Side-chain substitutions in a minibinder against eIF5A

A phenylalanine on a surface strand gave this site on eukaryotic translation initiation factor 5A (eIF5A) its character. Its ring lay near a methionine and a tyrosine, among polar side chains and backbone groups available for hydrogen bonding.

Target sequence: MADDDFTVAESGASSTFPMQCSALRKNGYVMLKGRPCKIVDMSTSKTGKHGHAKVHLVGLDIFTQKKYEDICPSTHNMNVPNVTRKDYQVIDVSDGYIGLLDDSGETREDLKVPDGDLGKEIEKKFSNGEQFVVTVMKALDEEHVVGTKVLT

Starting minibinder, 94 residues: MTLEEQFEIVDEIIDEADPDDVEYINMAQFIAALLRAMIQAEEENGENYFEYVVKNEGLFPEEIKENFEFMKEFLEEYEVYDYLEFLEEFLENQ

Modelled complex:
Amino acid sequence: MADDDFTVAESGASSTFPMQCSALRKNGYVMLKGRPCKIVDMSTSKTGKHGHAKVHLVGLDIFTQKKYEDICPSTHNMNVPNVTRKDYQVIDVSDGYIGLLDDSGETREDLKVPDGDLGKEIEKKFSNGEQFVVTVMKALDEEHVVGTKVLT
Amino acid sequence: MTLEEQFEIVDEIIDEADPDDVEYINMAQFIAALLRAMIQAEEENGENYFEYVVKNEGLFPEEIKENFEFMKEFLEEYEVYDYLEFLEEFLENQ
Repeated sequence: MADDDFTVAESGASSTFPMQCSALRKNGYVMLKGRPCKIVDMSTSKTGKHGHAKVHLVGLDIFTQKKYEDICPSTHNMNVPNVTRKDYQVIDVSDGYIGLLDDSGETREDLKVPDGDLGKEIEKKFSNGEQFVVTVMKALDEEHVVGTKVLT
Repeated sequence: MTLEEQFEIVDEIIDEADPDDVEYINMAQFIAALLRAMIQAEEENGENYFEYVVKNEGLFPEEIKENFEFMKEFLEEYEVYDYLEFLEEFLENQ
């Protein structure tokens, strides 16, 4: 098995792409303070007489839900993370890790039970014999379980 | 259709999309980012936007390649054909 150390810097443009700040919208994604965030609020203010607008961004870290804010000139570029989401059926929970099965029949066991209420929910559902799905999100070099869903 | 009109269509999709449709939103952002850059190039230099982006913004080859079928379907639905032609030409040169 190859090691798990990834060098993100060599992926070319696959980690993020630039986007003019004025083109960002609520519901979209943006990097704030080095974190991949979903924009939950934004406003534009005109601070000069010649349309030197600034955009105030409020985002929630897609993994931790911590709030981040930033202000950027409307004409500057911000980085937008490439974000993916994949649902997996839970087939095992042991030793602090979750056994996951995807639609193609492949399994993985490398993701940890999340901390806090979500992790407790996952352990409870599994111990009760419930069939359920977890949502895994990936951005940059991070990949974590972020939620549960009813199996469809 | 002007670049501004094309941008407005994509921009509205981001605002109205189902928040759980992560890949759809991310795709729309990517398209919006390229359109905004092209609009800026046209405003600042008066250049043909395809030529400007090819010369100065070869930043998205893997994302364009990976997402091309989704982008094509999206762009055809909204009749944004000039951008689709640009993407096809850009991918041929990678």

All structures and effects on binding here were computed, so they are presumably reasonable estimates, but none was measured.

The binder's second helix supplied most of the starting interface, running from Val22, against target Tyr29 and Val83, to Arg36, against target Gln20 and Ala23. The first helix met target Ala23, Arg25 and Asn27. Each round altered the best design so far, called the reference, and was compared with it.

In round 1, F60K was worth a look because it improved predicted binding. The binder's Phe60, in a loop, had only grazed target Ala13, and the lysine found no lasting partner, although binder Asp20 gained contact with target Arg85. Lysine may have suited an exposed loop better than a poorly buried ring, but the contacts offered no clear explanation. F60K was carried forward.

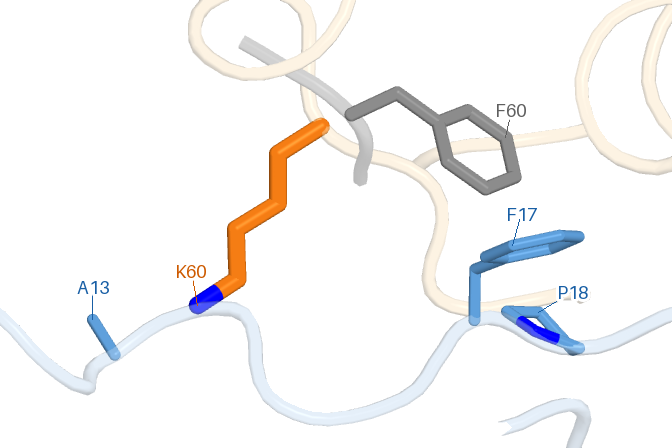
F60K, with the old side chain in gray, the new one in orange, and target Ala13, Phe17 and Pro18 in blue. Throughout, dashed lines are the polar contacts of just the one model drawn; the description keeps to bonds found in a majority of the models.

In round 2, F30G/R36V left the design a far weaker predicted binder, with no reliable placement on the target. In the second helix, Phe30 had rested on target Phe17, and Arg36 on target Gln20 and Ala23. Glycine removes the aromatic surface and tends to destabilize helices, while valine lacks arginine's reach. Either substitution could have caused the loss.

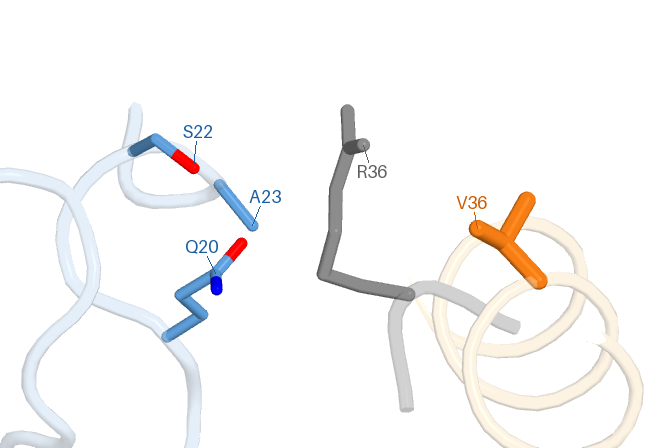
R36V laid onto the reference pose, with target Gln20, Ser22 and Ala23.

The computed outcome of Q29Y/Q40H in round 3 was a large loss, again without a dependable complex. Binder Gln29 had fitted among target Phe17, Met19, Gly28 and Tyr29, hydrogen bonding to the Tyr29 backbone. Farther along the second helix, Gln40 had bonded to target Gln20. A rigid ring may have been too bulky for the enclosed position 29, though its effect was not isolated.

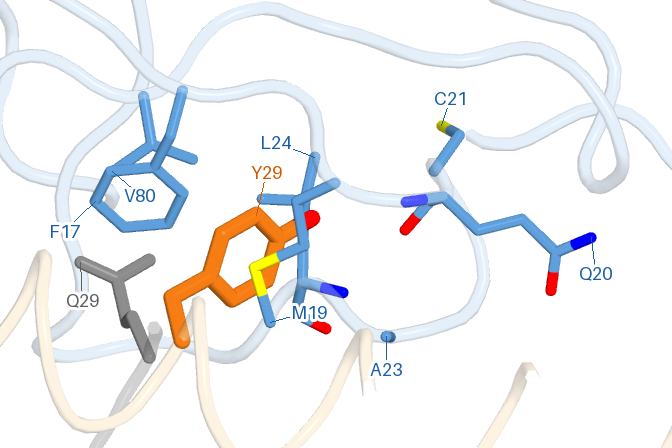
Q29Y laid onto the reference pose, with target residues including Phe17, Met19, Leu24 and Val80.

For the N26W variant in round 4, predicted affinity fell. Binder Asn26, in the second helix, had hydrogen bonded to the backbone of target Pro81 and Val83. Tryptophan kept the Pro81 bond and contact with target Asn82, but lost the Val83 bond. It also reached target Phe17, which binder Gln29 stopped touching. A small amide can both donate and accept hydrogen bonds, which probably suited this backbone better than an indole that only donates.

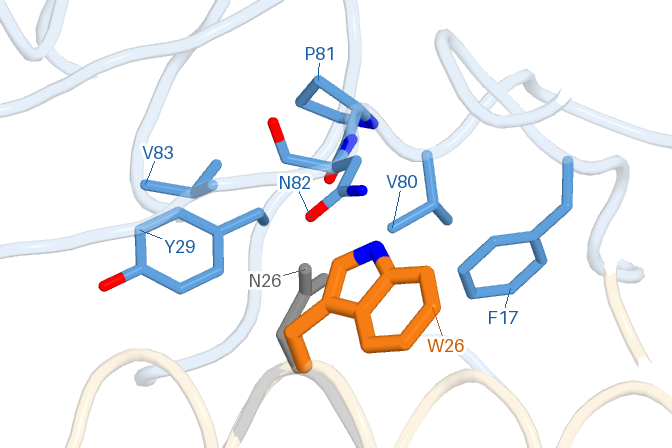
N26W with target Phe17, Pro81, Asn82 and Val83.

Round 5 tried D11S, which merited attention because it strengthened modelled binding. Asp11, in the binder's first helix, had formed a salt bridge with target Arg25. Serine touched that arginine without the charge pair, and binder Ile14 and Asp15 now met it too, while Leu59 left target Pro18. The smaller residue may have let the arginine settle along the helix. D11S joined F60K in the reference.

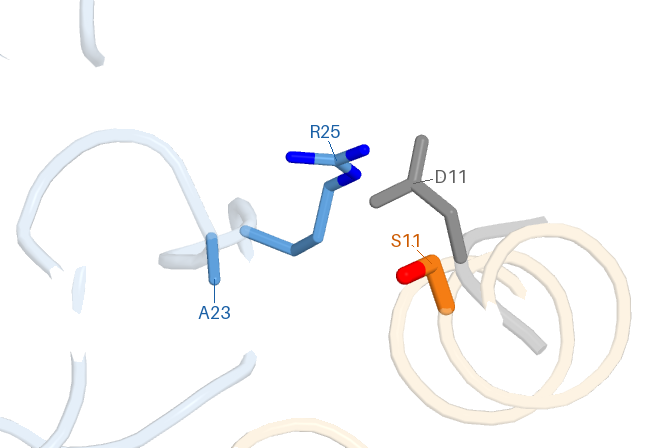
D11S beside target Ala23 and Arg25.

K60V, in round 6, left the design an about equally good binder in the prediction. Neither lysine nor valine held a steady contact from this loop, which suggested that the earlier gain there had not required a positive charge. Lys60 stayed.

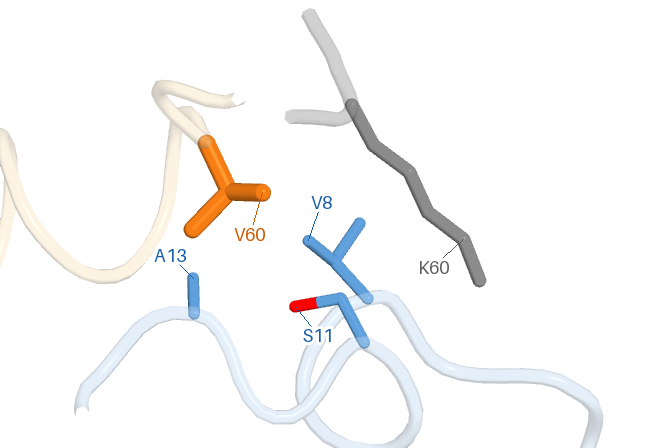
K60V, with the old binder laid onto the new pose, near target Val8, Ser11 and Ala13.

In round 7, the outcome of E63R for predicted engagement was essentially no change. Glu63, in the binder's fourth helix, had touched target Ser14 at the start but had no stable partner in the reference. Arginine added a hydrogen bond to target Ser15, perhaps worth little because water competes for such bonds. It was not kept.

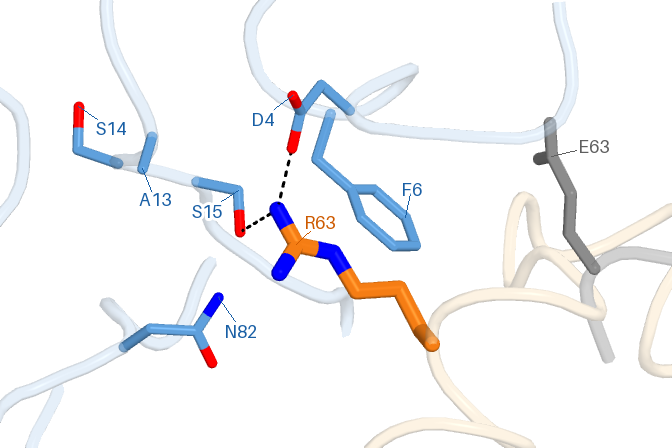
E63R, with the old binder laid onto the new pose, near target Asp4, Ser14, Ser15 and Asn82.

For D15P in round 8, expected affinity stayed about level. Proline touched target Arg25 as aspartate had, while binder Ser11 lost that arginine and Leu59 regained target Pro18. Proline usually disrupts helices, but may have been tolerated this near the end of the first one. The reference was unchanged.

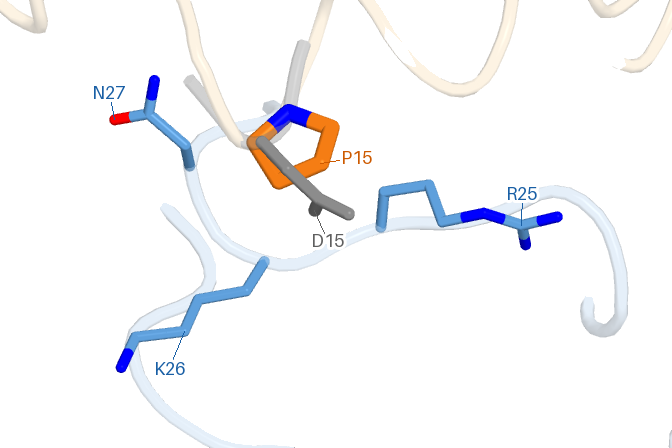
D15P with target Arg25, Lys26 and Asn27.

N26D/G58E, in round 9, was worth a look because it severely impaired predicted binding, leaving no trustworthy bound arrangement. Aspartate lacks the amide hydrogens of binder Asn26, so it probably could not reproduce the bonding to target Pro81 and Val83. Binder Gly58 had made no regular target contact, but replacing a loop glycine can strain a fold, so it may have shared responsibility.

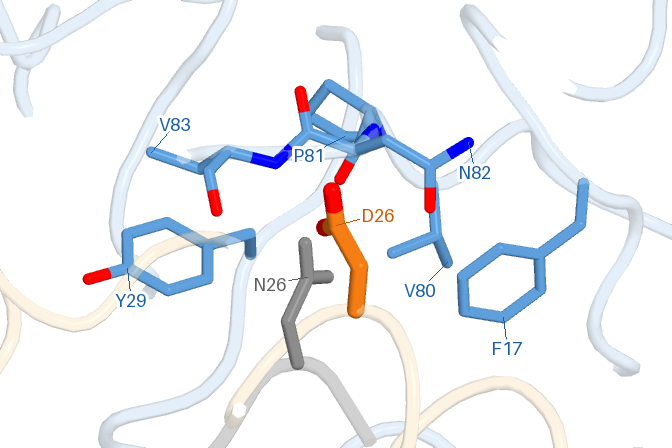
N26D laid onto the reference pose, with target Pro81, Asn82 and Val83.

In round 10, E63F left the binder about as strong as before in the model. The ring reached target Ala13, where glutamate had held no lasting contact. So small a nonpolar patch presumably offered little to bury, and Glu63 remained.

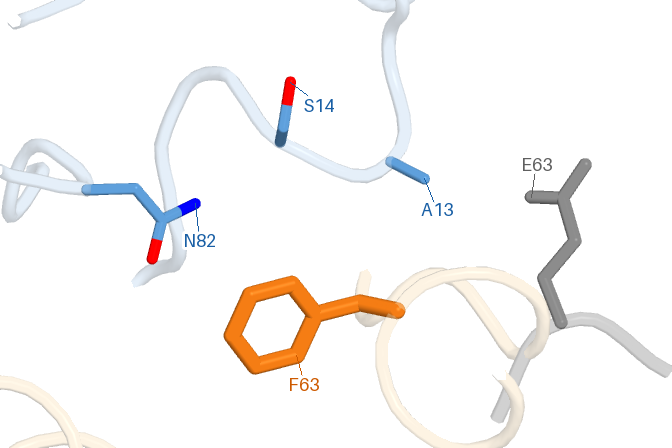
E63F, with the old binder laid onto the new pose, near target Ala13, Ser14 and Asn82.

The predicted outcome of D15M/Y83V in round 11 was a large improvement. Binder Met15 lay against target Arg25, as Asp15 had. Binder Phe7 gained contact with that arginine while Ile14 lost it, and Gln29 lost target Met19. Methionine may have suited the hydrocarbon stem of the arginine. Binder position 83, in the fifth helix, had no steady target contact before or after, but could have acted through the fold. Neither substitution could take sole credit, and both entered the reference.

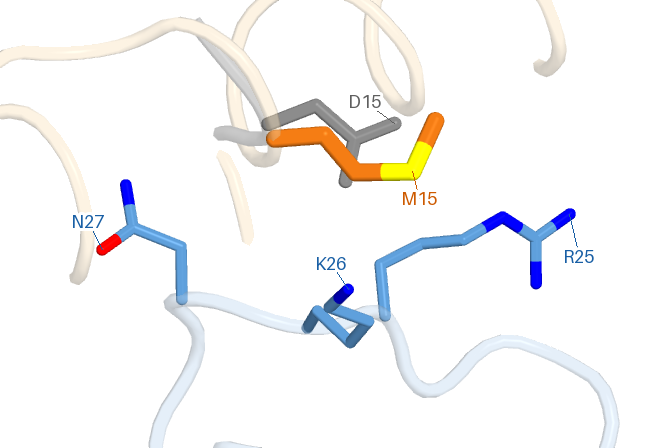
D15M with target Arg25, Lys26 and Asn27.

For E8Q/A33F in round 12, computed affinity fell. In the first helix, Gln8 brushed target Arg25, where Glu8 had had no regular partner. In the second, Phe33 kept alanine's contacts with target Phe17 and Met19 and added Pro18. Binder Pro19 gained a backbone hydrogen bond to target Lys38, but Arg36 and Gln40 both lost their hold on target Gln20. The ring may have wedged that end of the helix away, although E8Q could also have contributed.

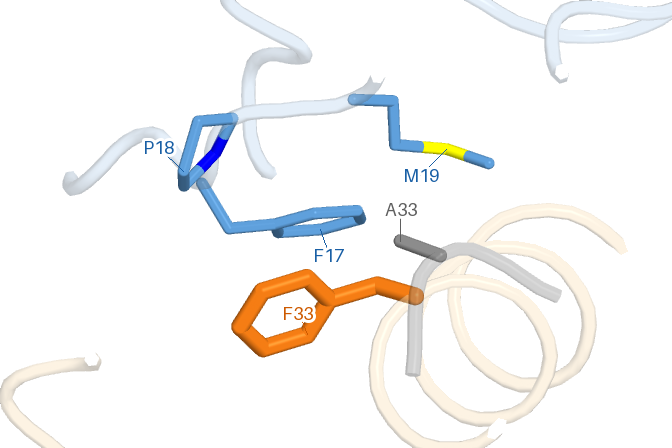
A33F with target Phe17, Pro18 and Met19.

Round 13 tested A33H, notable because it weakened predicted binding on its own. Histidine touched target Phe17 and Pro18 and bonded to the Pro18 backbone, but gave up Met19. At target Gln20, binder Arg36 traded packing for a hydrogen bond and Gln40 lost its bond. Binder Phe7 also left target Arg25. This supported the inference that position 33 had little room for a ring.

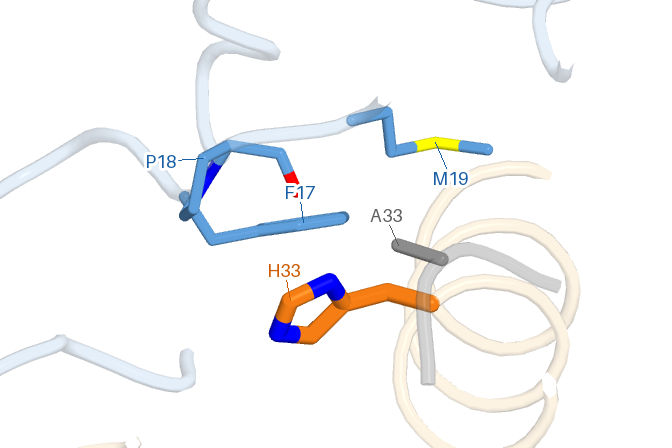
A33H with target Phe17, Pro18 and Met19.

E63P, in round 14, left the design a comparable predicted binder. Glutamate had only skimmed target Gly12, Ser15 and Asn82, and proline made no persistent contact. The bond from binder Gln40 to target Gln20 disappeared at no evident cost. The reference stood.

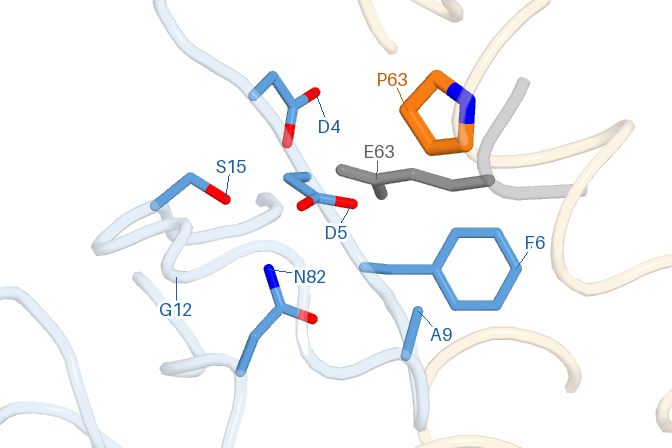
E63P with target residues including Gly12, Ser15 and Asn82.

In round 15, the modelled outcome of A33S was no real change. Serine preserved alanine's contacts with target Phe17 and Met19, consistent with small size being what mattered here. Binder Gln40 again lost its bond to target Gln20, so that loss alone was unlikely to explain why the rings had fared worse. Ala33 was retained.

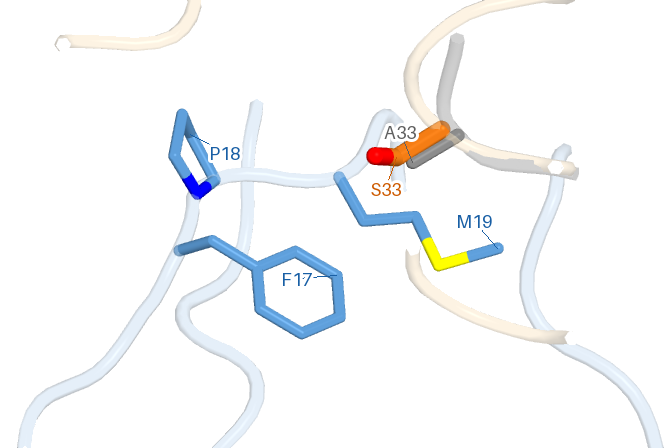
A33S with target Phe17, Pro18 and Met19.

For Q29M/E57N in round 16, predicted affinity held roughly level. Binder Met29 kept target Gly28 and Tyr29, lost Phe17 and the backbone hydrogen bond, and gained Met19 and Val80. Binder Ile25 left target Asn27, while position 57, in the third helix, grazed target Pro18 either way. Flexible nonpolar packing may have compensated for the missing bond. The pair was not adopted.

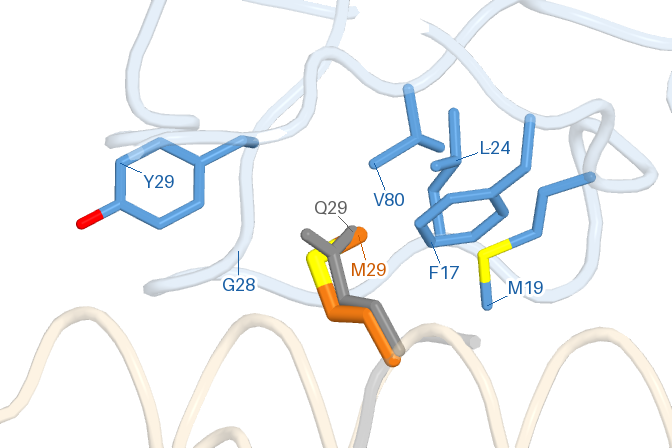
Q29M with target Phe17, Met19, Gly28, Tyr29 and Val80.

M15L, in round 17, was worth a look because it hardly moved predicted binding. Leucine kept methionine's contact with target Arg25 and added Lys26, suggesting that either aliphatic side chain could serve. Met15 stayed.

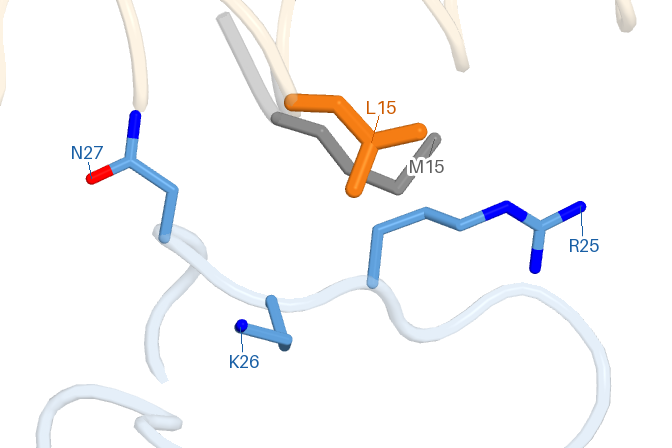
M15L with target Arg25, Lys26 and Asn27.

The best design overall came from round 11 and carried D11S/D15M/F60K/Y83V. It was predicted to bind far better than the start, with a confidently modelled interface.

Final sequence: MTLEEQFEIVSEIIMEADPDDVEYINMAQFIAALLRAMIQAEEENGENYFEYVVKNEGLKPEEIKENFEFMKEFLEEYEVYDVLEFLEEFLENQ

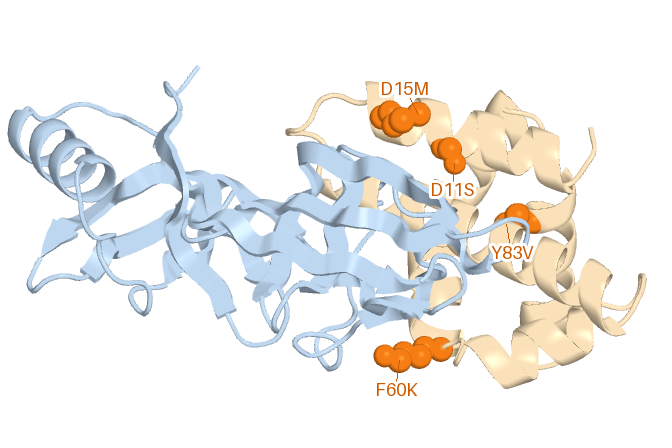
The final complex, with the target in pale blue, the binder in pale orange and the side chains that differ from the start as orange spheres.

Against this target, the predictions favored an interface carried by the binder's second helix. Val22 and Ile25 supplied nonpolar cover for target Tyr29, and Phe30 did so for target Phe17. Position 26 was best served by asparagine's small neutral amide, bonded to the target backbone. Position 29 accepted a long, unbranched glutamine or methionine, position 33 favored a small alanine or serine, and Arg36 reached target Gln20 and Ala23.

Around target Arg25, the predictions preferred packing to the original salt bridge, with Phe7, a small neutral Ser11, and methionine or leucine at 15, both tested only alongside binder Val83. Binder position 63 tolerated very different residues, and position 60 took valine as readily as lysine, although Lys60 bonded to target Ser15 in the final model. The changes to avoid were bulky rings at 26 or 33 and, on the weaker evidence of paired substitutions, tyrosine at 29, a negative charge at 26, and trimming Phe30 and Arg36.